# Tuning a nanobody against a RusA family endodeoxyribonuclease

This site posed a problem of mixed chemistry: a helical surface where a small alanine and a bulky tryptophan sat among acidic and basic side chains. A binder had to cover nonpolar surface while accommodating the charges around it. The target was the RusA family crossover junction endodeoxyribonuclease from Pseudoflavonifractor phocaeensis, and the binder was a 117-residue nanobody. All structures and binding outcomes here were computed, not measured.

Target sequence: MVEFTVPGIHGKDRPRMTRGGHVYTPKATEDFEAKVQWHFRRAVHGPIVPLEGPVSVTIKAYHPIPRSAPKYKQQAMLSGDLVPLTKPDADNVLKLVLDALNGLAYLDDKQVTRLRYQKRYALEPAVYVRVEEAVREA

Starting nanobody: QVQLVESGGGLVQPGGSLRLSCAASRSISDIFRVGWYRQAPGKERESVASHLSYGIPKYADSVKGRFTISRDNAKNTVYLQMNSLKPEDTAVYYCTTYDVERSERSWGQGTQVTVSS

Computed backbone of the complex, before any changes:
Amino acid sequence: MVEFTVPGIHGKDRPRMTRGGHVYTPKATEDFEAKVQWHFRRAVHGPIVPLEGPVSVTIKAYHPIPRSAPKYKQQAMLSGDLVPLTKPDADNVLKLVLDALNGLAYLDDKQVTRLRYQKRYALEPAVYVRVEEAVREA
Amino acid sequence: QVQLVESGGGLVQPGGSLRLSCAASRSISDIFRVGWYRQAPGKERESVASHLSYGIPKYADSVKGRFTISRDNAKNTVYLQMNSLKPEDTAVYYCTTYDVERSERSWGQGTQVTVSS
């Protein structure tokens, strides 16, 4: 089991197509992928040994609390009574994290058989990640 | 800030090979991610290969099996071995570093690679 928190929040931008039909990944996406990989490395004690079987991934995406919100809403956001309905979208953050960890936490993200994604508010944006062997259910 | 200087570009026939080098102005051993980007005329700059500080390379799908990235921390140099070159590989190739701890990215000036019969 490996868990870590990445400061900031960013989702996978859709691949863009130039007039020549060339597909590319924006620089900001690659920079945040590097942050995910760096924090993963720091959380692993010893050599990196990718998981080869079924994998369970948990992600908590912490969206920033708007400073312009009334104080009672800010407190409700901290307590979890209000949850984010803001970007980045869950599928984009998930795609970024799973792609970043290919060949590191697991060989291929097709191994992910269990996934939990939650949006939360926090004072500072962050992405919490937990990766572990999937427990066989009865 | 790291200054980066690329070399080893040139003209080569399809199926040929080139080895690009990138000399860094200071130690790259503490730099988490080093890599190569390329930009063809009229296109956006794209990632080609990266090498993480713990020795793991990653590649764009279009170059897997043909290109190999490496770094020599003792020489402060990043390499890109390019084999089985195709006309589609024609681009300016840029060396880059990303220091995650300082949130700093550095770029070289680029070296031209042309694959033409």
């Amino acid at each position: 089991m490996v868990e870590f928190t990445v400061p900031g929040i960013h989702g996978k931008d859709r691949p863009r197509m130039t007039r020549g039909g060339h597909v590319y990944t924006p620089k900001a996406t690659e920079d945040f992928e590097a942050k995910v990989q760096w924090h993963f490395r720091r959380a692993v004690h010893g050599p990196i040994v990718p998981l080869e079987g079924p994998v369970s991934v948990t992600i908590k995406a912490y969206h920033p609390i708007p400073r312009s919100a009334p104080k009672y809403k800010q407190q409700a956001m901290l307590s979890g009574d209000l949850v984010p309905l803001t970007k980045p979208d869950a599928d984009n953050v998930l795609k970024l994290v799973l792609d970043a960890l290919n060949g590191l936490a697991y060989l291929d993200d097709k191994q992910v058989t269990r996934l939990r994604y939650q949006k939360r508010y926090a004072l500072e944006p962050a992405v919490y990640v937990r990766v572990e062997e999937a427990v066989r259910e009865a | 800030q790291v200054q980066l200087v690329e070399s080893g570009g040139g003209l080569v026939q399809p199926g040929g090979s080139l080895r690009l080098s990138c000399a860094a102005s200071r130690s790259i051993s503490d730099i988490f991610r080093v890599g190569w980007y390329r930009q063809a005329p009229g296109k956006e700059r794209e990632s080609v290969a990266s090498h993480l500080s713990y020795g793991i390379p990653k590649y764009a799908d279009s170059v897997k099996g043909r290109f190999t990235i490496s770094r020599d921390n003792a020489k402060n140099t990043v390499y890109l071995q390019m084999n089985s070159l195709k006309p589609e590989d024609t681009a300016v190739y840029y060396c880059t570093t990303y220091d995650v701890e300082r949130s700093e990215r550095s770029w070289g000036q680029g070296t031209q690679v042309t694959v033409s019969s």

Residues are numbered sequentially along each chain, without an antibody scheme. Each trial was made on the best design so far, the current lead.

## Trial 1: R105S

The R105S variant was expected to bind more tightly than the starting design. In CDR3, the arginine had rested against target K27 and formed a salt bridge with target D31; serine hydrogen-bonded to both. Binder R33 took over the bridge to D31, and framework residues Y37 and S47 gained contacts, although CDR2 lost some. Removing a positive charge beside K27 may have helped. R105S was kept.

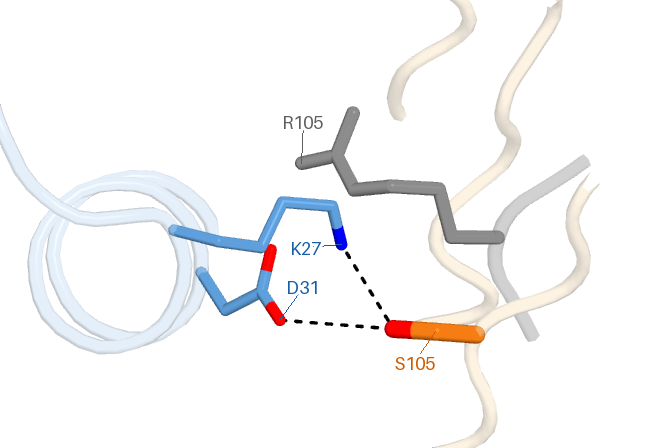
R105S beside target K27 and D31, with the old side chain gray, the new one orange and target residues blue. These views use one predicted model apiece and draw its polar contacts as dashes; some don't hold up in repeat predictions, and the text doesn't count them.

## Trial 2: F32L

After F32L, the modelled interface was less stable. The CDR1 phenylalanine had touched target A34, Q37 and W38, whereas leucine reached only A34 and W38. The smaller side chain probably covered this stretch of helix less well, and F32 stayed.

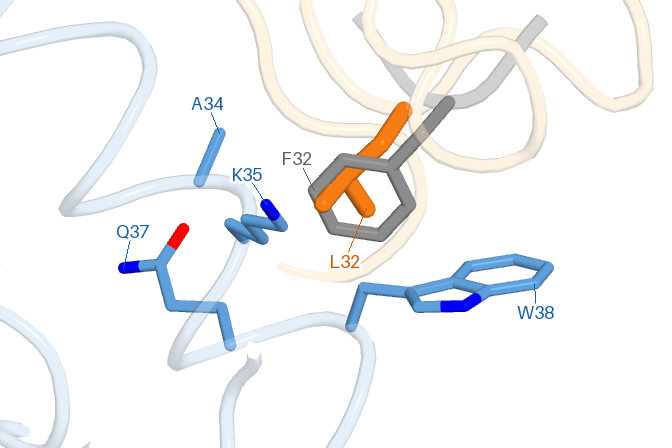
F32L with target A34, K35, Q37 and W38.

## Trial 3: Y54L

Y54L gave a binder predicted to hold about as strongly as the current lead. The CDR2 tyrosine had packed against target R41 and I48; leucine kept R41 and exchanged I48 for L104. One nonpolar contact apparently paid for the other, and the mutation was not adopted.

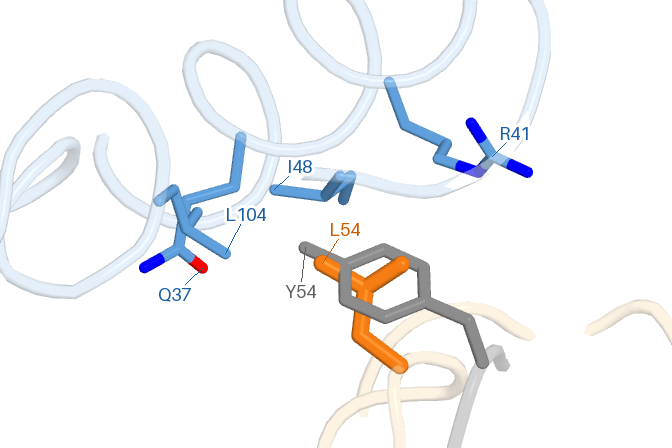
Y54L with target Q37, R41, I48 and L104.

## Trial 4: Y98R

Incorporating Y98R was predicted to reduce affinity sharply. The CDR3 tyrosine had lain against target D31 and A34. The variant could not be placed reliably, so its contacts were unknown. Arginine might seem a natural partner for D31, but it sacrificed the ring and may have brought positive charge too near target K27 and K35. It was dropped.

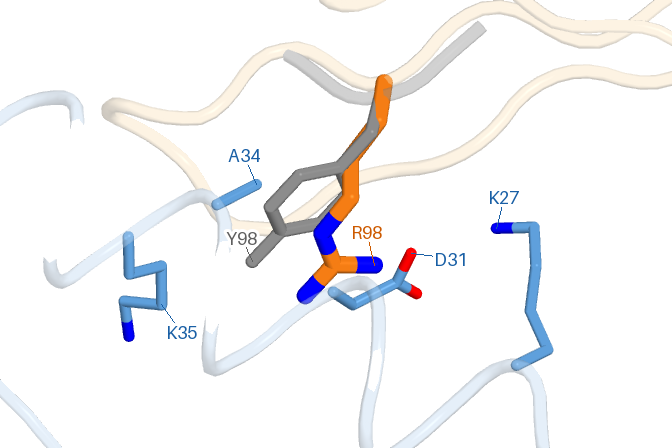
Y98R laid onto the earlier design's pose, with target K27, D31, A34 and K35.

## Trial 5: Y98F

The Y98F variant was expected to bind more tightly than the current lead. Phenylalanine preserved the packing on target D31 and A34, suggesting that the ring was useful and the hydroxyl, which is costly to strip of water, was not.

The surroundings also shifted. Binder I31 met target W38 and binder L52 met target A34 and Q37, while binder F32 left all three. Y98F was carried forward with R105S.

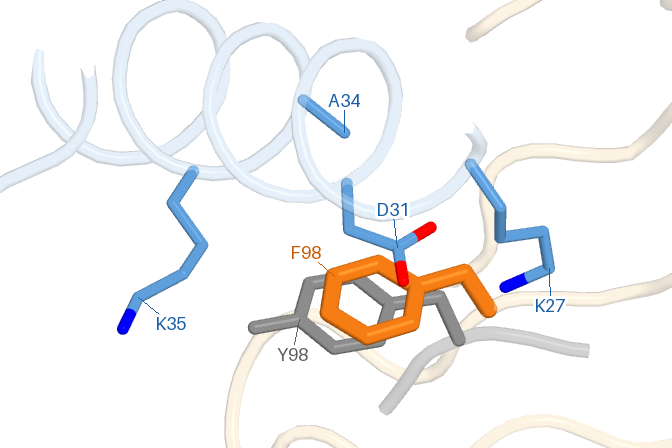
Y98F with target K27, D31, A34 and K35.

## Trial 6: Y54L

With Y54L made on the F98 background, the computed interface was far less stable. Tyrosine now touched target Q37, W38, R41 and I48; leucine lost W38 and I48 while picking up L104. Binder F32 returned to the helix, but binder I31 lost target W38 and binder R33 lost its hydrogen bond to the target E30 backbone.

The tyrosine's broader role probably explained the contrast with trial 3: a mutation tolerated in one background can be costly in another. Y54 stayed.

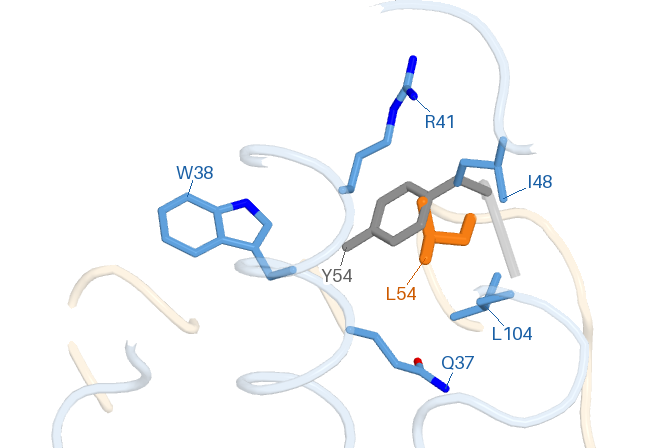
Y54L with target Q37, W38, R41, I48 and L104.

## Trial 7: F98Q

F98Q gave a binder predicted to hold much more weakly than the current lead. It removed the ring that had covered target D31 and A34, and no trustworthy pose emerged. Taken with the arginine result, this suggested that a flexible polar chain could not replace a flat aromatic face here. F98 was retained.

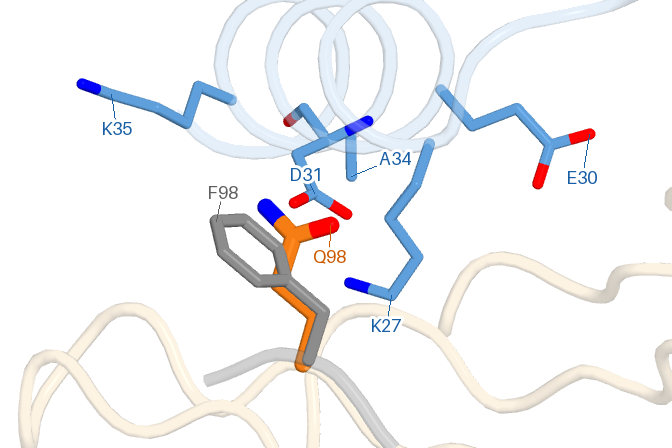
F98Q laid onto the earlier design's pose, with target K27, E30, D31, A34 and K35.

## Trial 8: D30E

Incorporating D30E in CDR1 boosted predicted affinity. The aspartate had only grazed target W38, whereas glutamate packed against it and formed a salt bridge with target R41. The charge was unchanged, so the benefit likely came from the reach of one extra methylene. D30E joined the current lead.

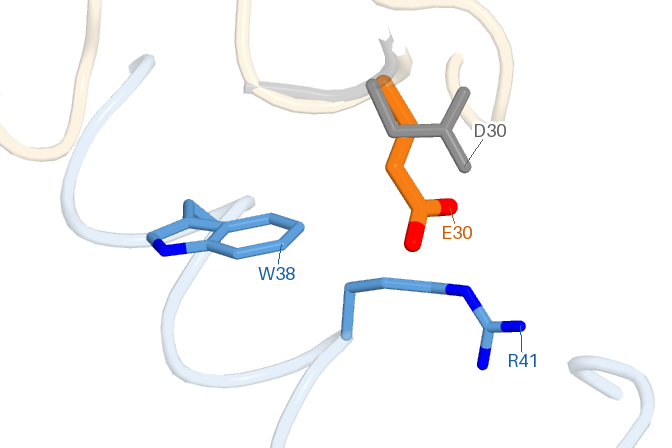
D30E with target W38 and R41.

## Trial 9: K58H

The K58H variant was expected to bind more weakly than the current lead. The CDR2 lysine had formed a salt bridge with target E33, while histidine merely brushed target Q37. Binder R33 also traded its backbone hydrogen bond to target E30 for a salt bridge. Histidine, shorter and mostly neutral, presumably could not replace the lysine's ion pair, and K58 stayed.

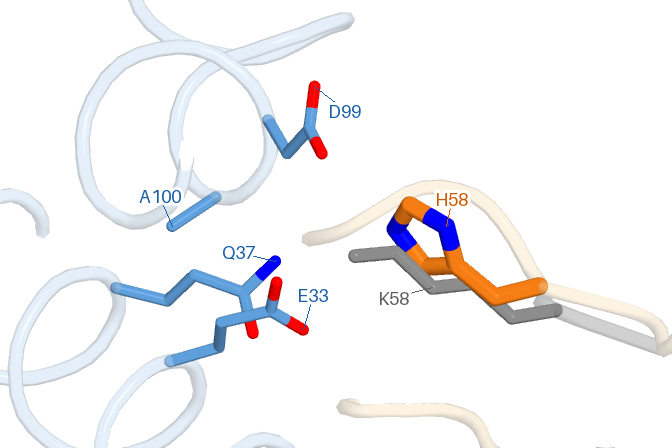
K58H with target E33, Q37, D99 and A100.

## Trial 10: V100T

After V100T, the modelled interface was more stable. Threonine has nearly the shape of valine and kept the same CDR3 packing on target A34 and W38.

The new contacts appeared elsewhere: binder Y54 hydrogen-bonded to the target W38 backbone, binder E101 also hydrogen-bonded to W38, and binder F98 reached target K35. The benefit therefore seemed indirect, perhaps a small settling of the loops. V100T was kept.

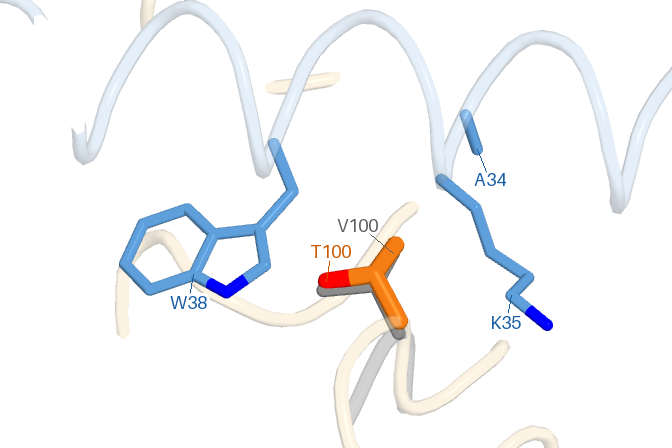
V100T with target A34, K35 and W38.

## Trial 11: Y54L

Y54L, now alongside binder E30 and T100, gave weaker predicted binding than the current lead. Leucine still touched target W38 and R41 but gave up Q37, I48 and the hydrogen bond to the W38 backbone. The salt bridge from binder E30 to target R41 also disappeared.

These losses plausibly accounted for the penalty, though not for its being smaller than in trial 6. Y54 was retained.

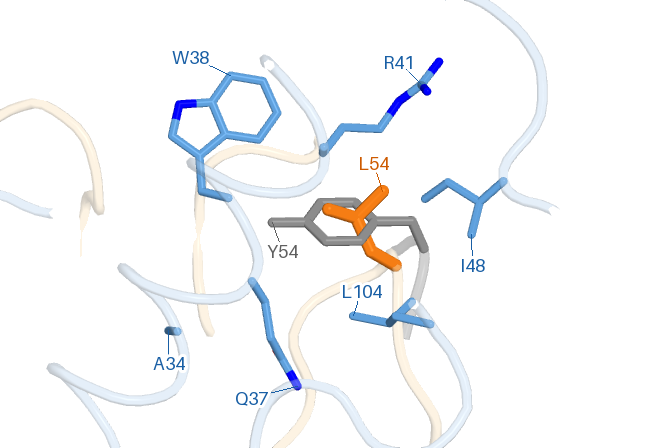
Y54L with target A34, Q37, W38, R41, I48 and L104.

## Trial 12: S103D

Incorporating S103D left predicted affinity essentially unaltered. The CDR3 serine had hydrogen-bonded to target K35, and aspartate packed against that lysine and formed a salt bridge. The cost of desolvating the charges may have cancelled their attraction. S103 stayed.

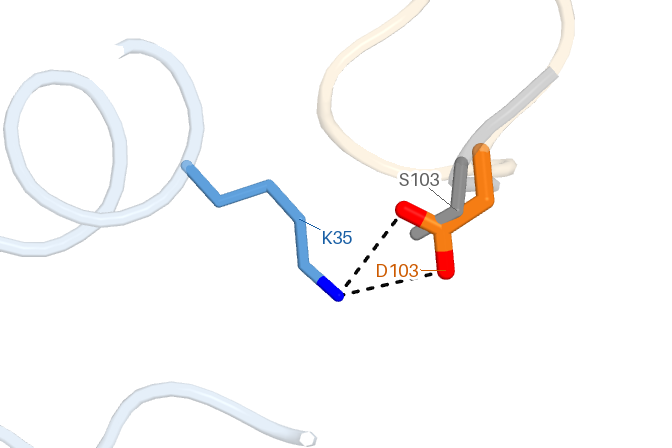
S103D with target K35.

## Trial 13: L52Q

The L52Q variant was expected to bind about as tightly as the current lead. Glutamine maintained the CDR2 leucine's packing on target A34 and Q37 and added a hydrogen bond to the A34 backbone, while framework contacts with target R16, H22 and Y24 were lost. The position apparently tolerated polarity when packing was preserved. The mutation was not adopted.

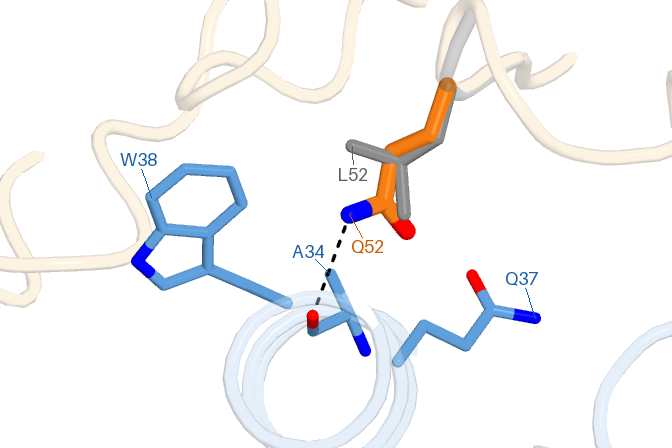
L52Q with target A34, Q37 and W38.

## Trial 14: L52F

After L52F, the computed interface was about as stable as before. Phenylalanine kept target A34 and Q37 and extended to W38. Other contacts were reshuffled, including the loss of salt bridges from binder E30 to target R41 and binder E44 to target R16. Gains and losses seemed to balance, so L52 stayed.

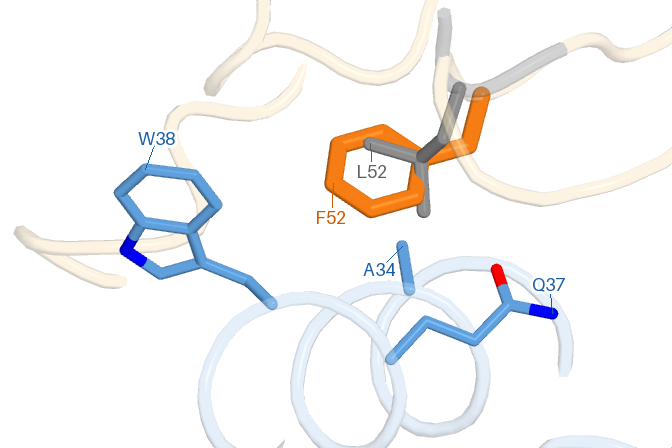
L52F with target A34, Q37 and W38.

## Trial 15: L52S

L52S gave a binder predicted to hold far more weakly than the current lead. Serine hydrogen-bonded to target Q37 but lost the packing on A34 and Q37 that leucine, glutamine and phenylalanine had all supplied. Binder E30 also let go of target W38 and R41, and binder Y54 lost its backbone hydrogen bond. Since glutamine had been tolerated, small size was a likelier cause than polarity. L52S was dropped.

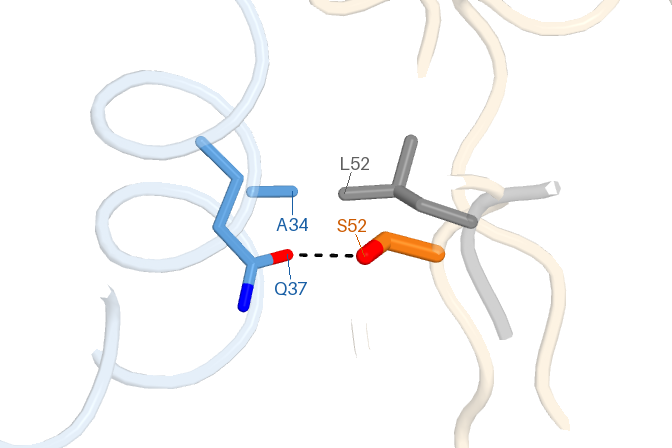
L52S with target A34 and Q37.

## The final design: D30E+Y98F+V100T+R105S

The best design overall was D30E+Y98F+V100T+R105S. It was predicted to bind far better than the starting nanobody, with a confidently modelled interface.

Final sequence: QVQLVESGGGLVQPGGSLRLSCAASRSISEIFRVGWYRQAPGKERESVASHLSYGIPKYADSVKGRFTISRDNAKNTVYLQMNSLKPEDTAVYYCTTFDTERSESSWGQGTQVTVSS

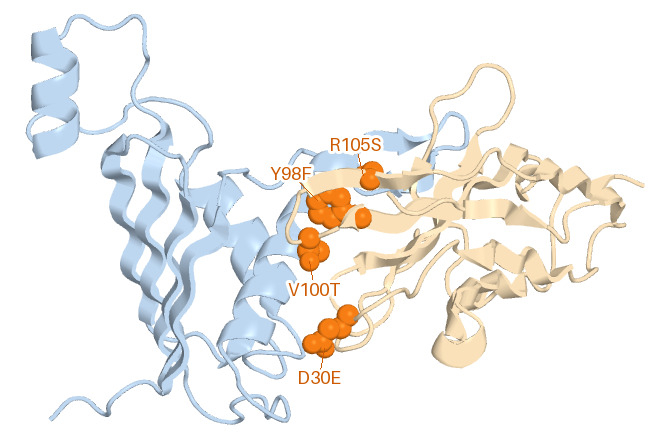
The final complex, with the target pale blue, the binder pale orange and side chains that differ from the start as orange spheres.

## What this target wanted from a binder

The predictions favored close packing along target A34, Q37 and W38. That meant an aromatic ring at binder position 98, preferably phenylalanine, and tyrosine at 54 once it engaged W38. Position 52 called for enough bulk to reach the helix, with leucine, glutamine and phenylalanine about equal. Threonine was preferred to valine at 100.

Around that core, the models favored charges with enough reach: glutamate at binder position 30 for target R41, and lysine at 58 for target E33. Binder R33 paired with target D31, and serine was preferred to arginine at 105, beside target K27. Framework residues Y37, E44 and S47 added polar contacts but were never varied.

The predictions argued against flexible polar chains at binder position 98, serine at 52, histidine at 58, leucine at 54 in the later backgrounds, and leucine at 32 in the early one tested. An added salt bridge or hydrogen bond did not guarantee better predicted binding, least of all when it came at the expense of packing.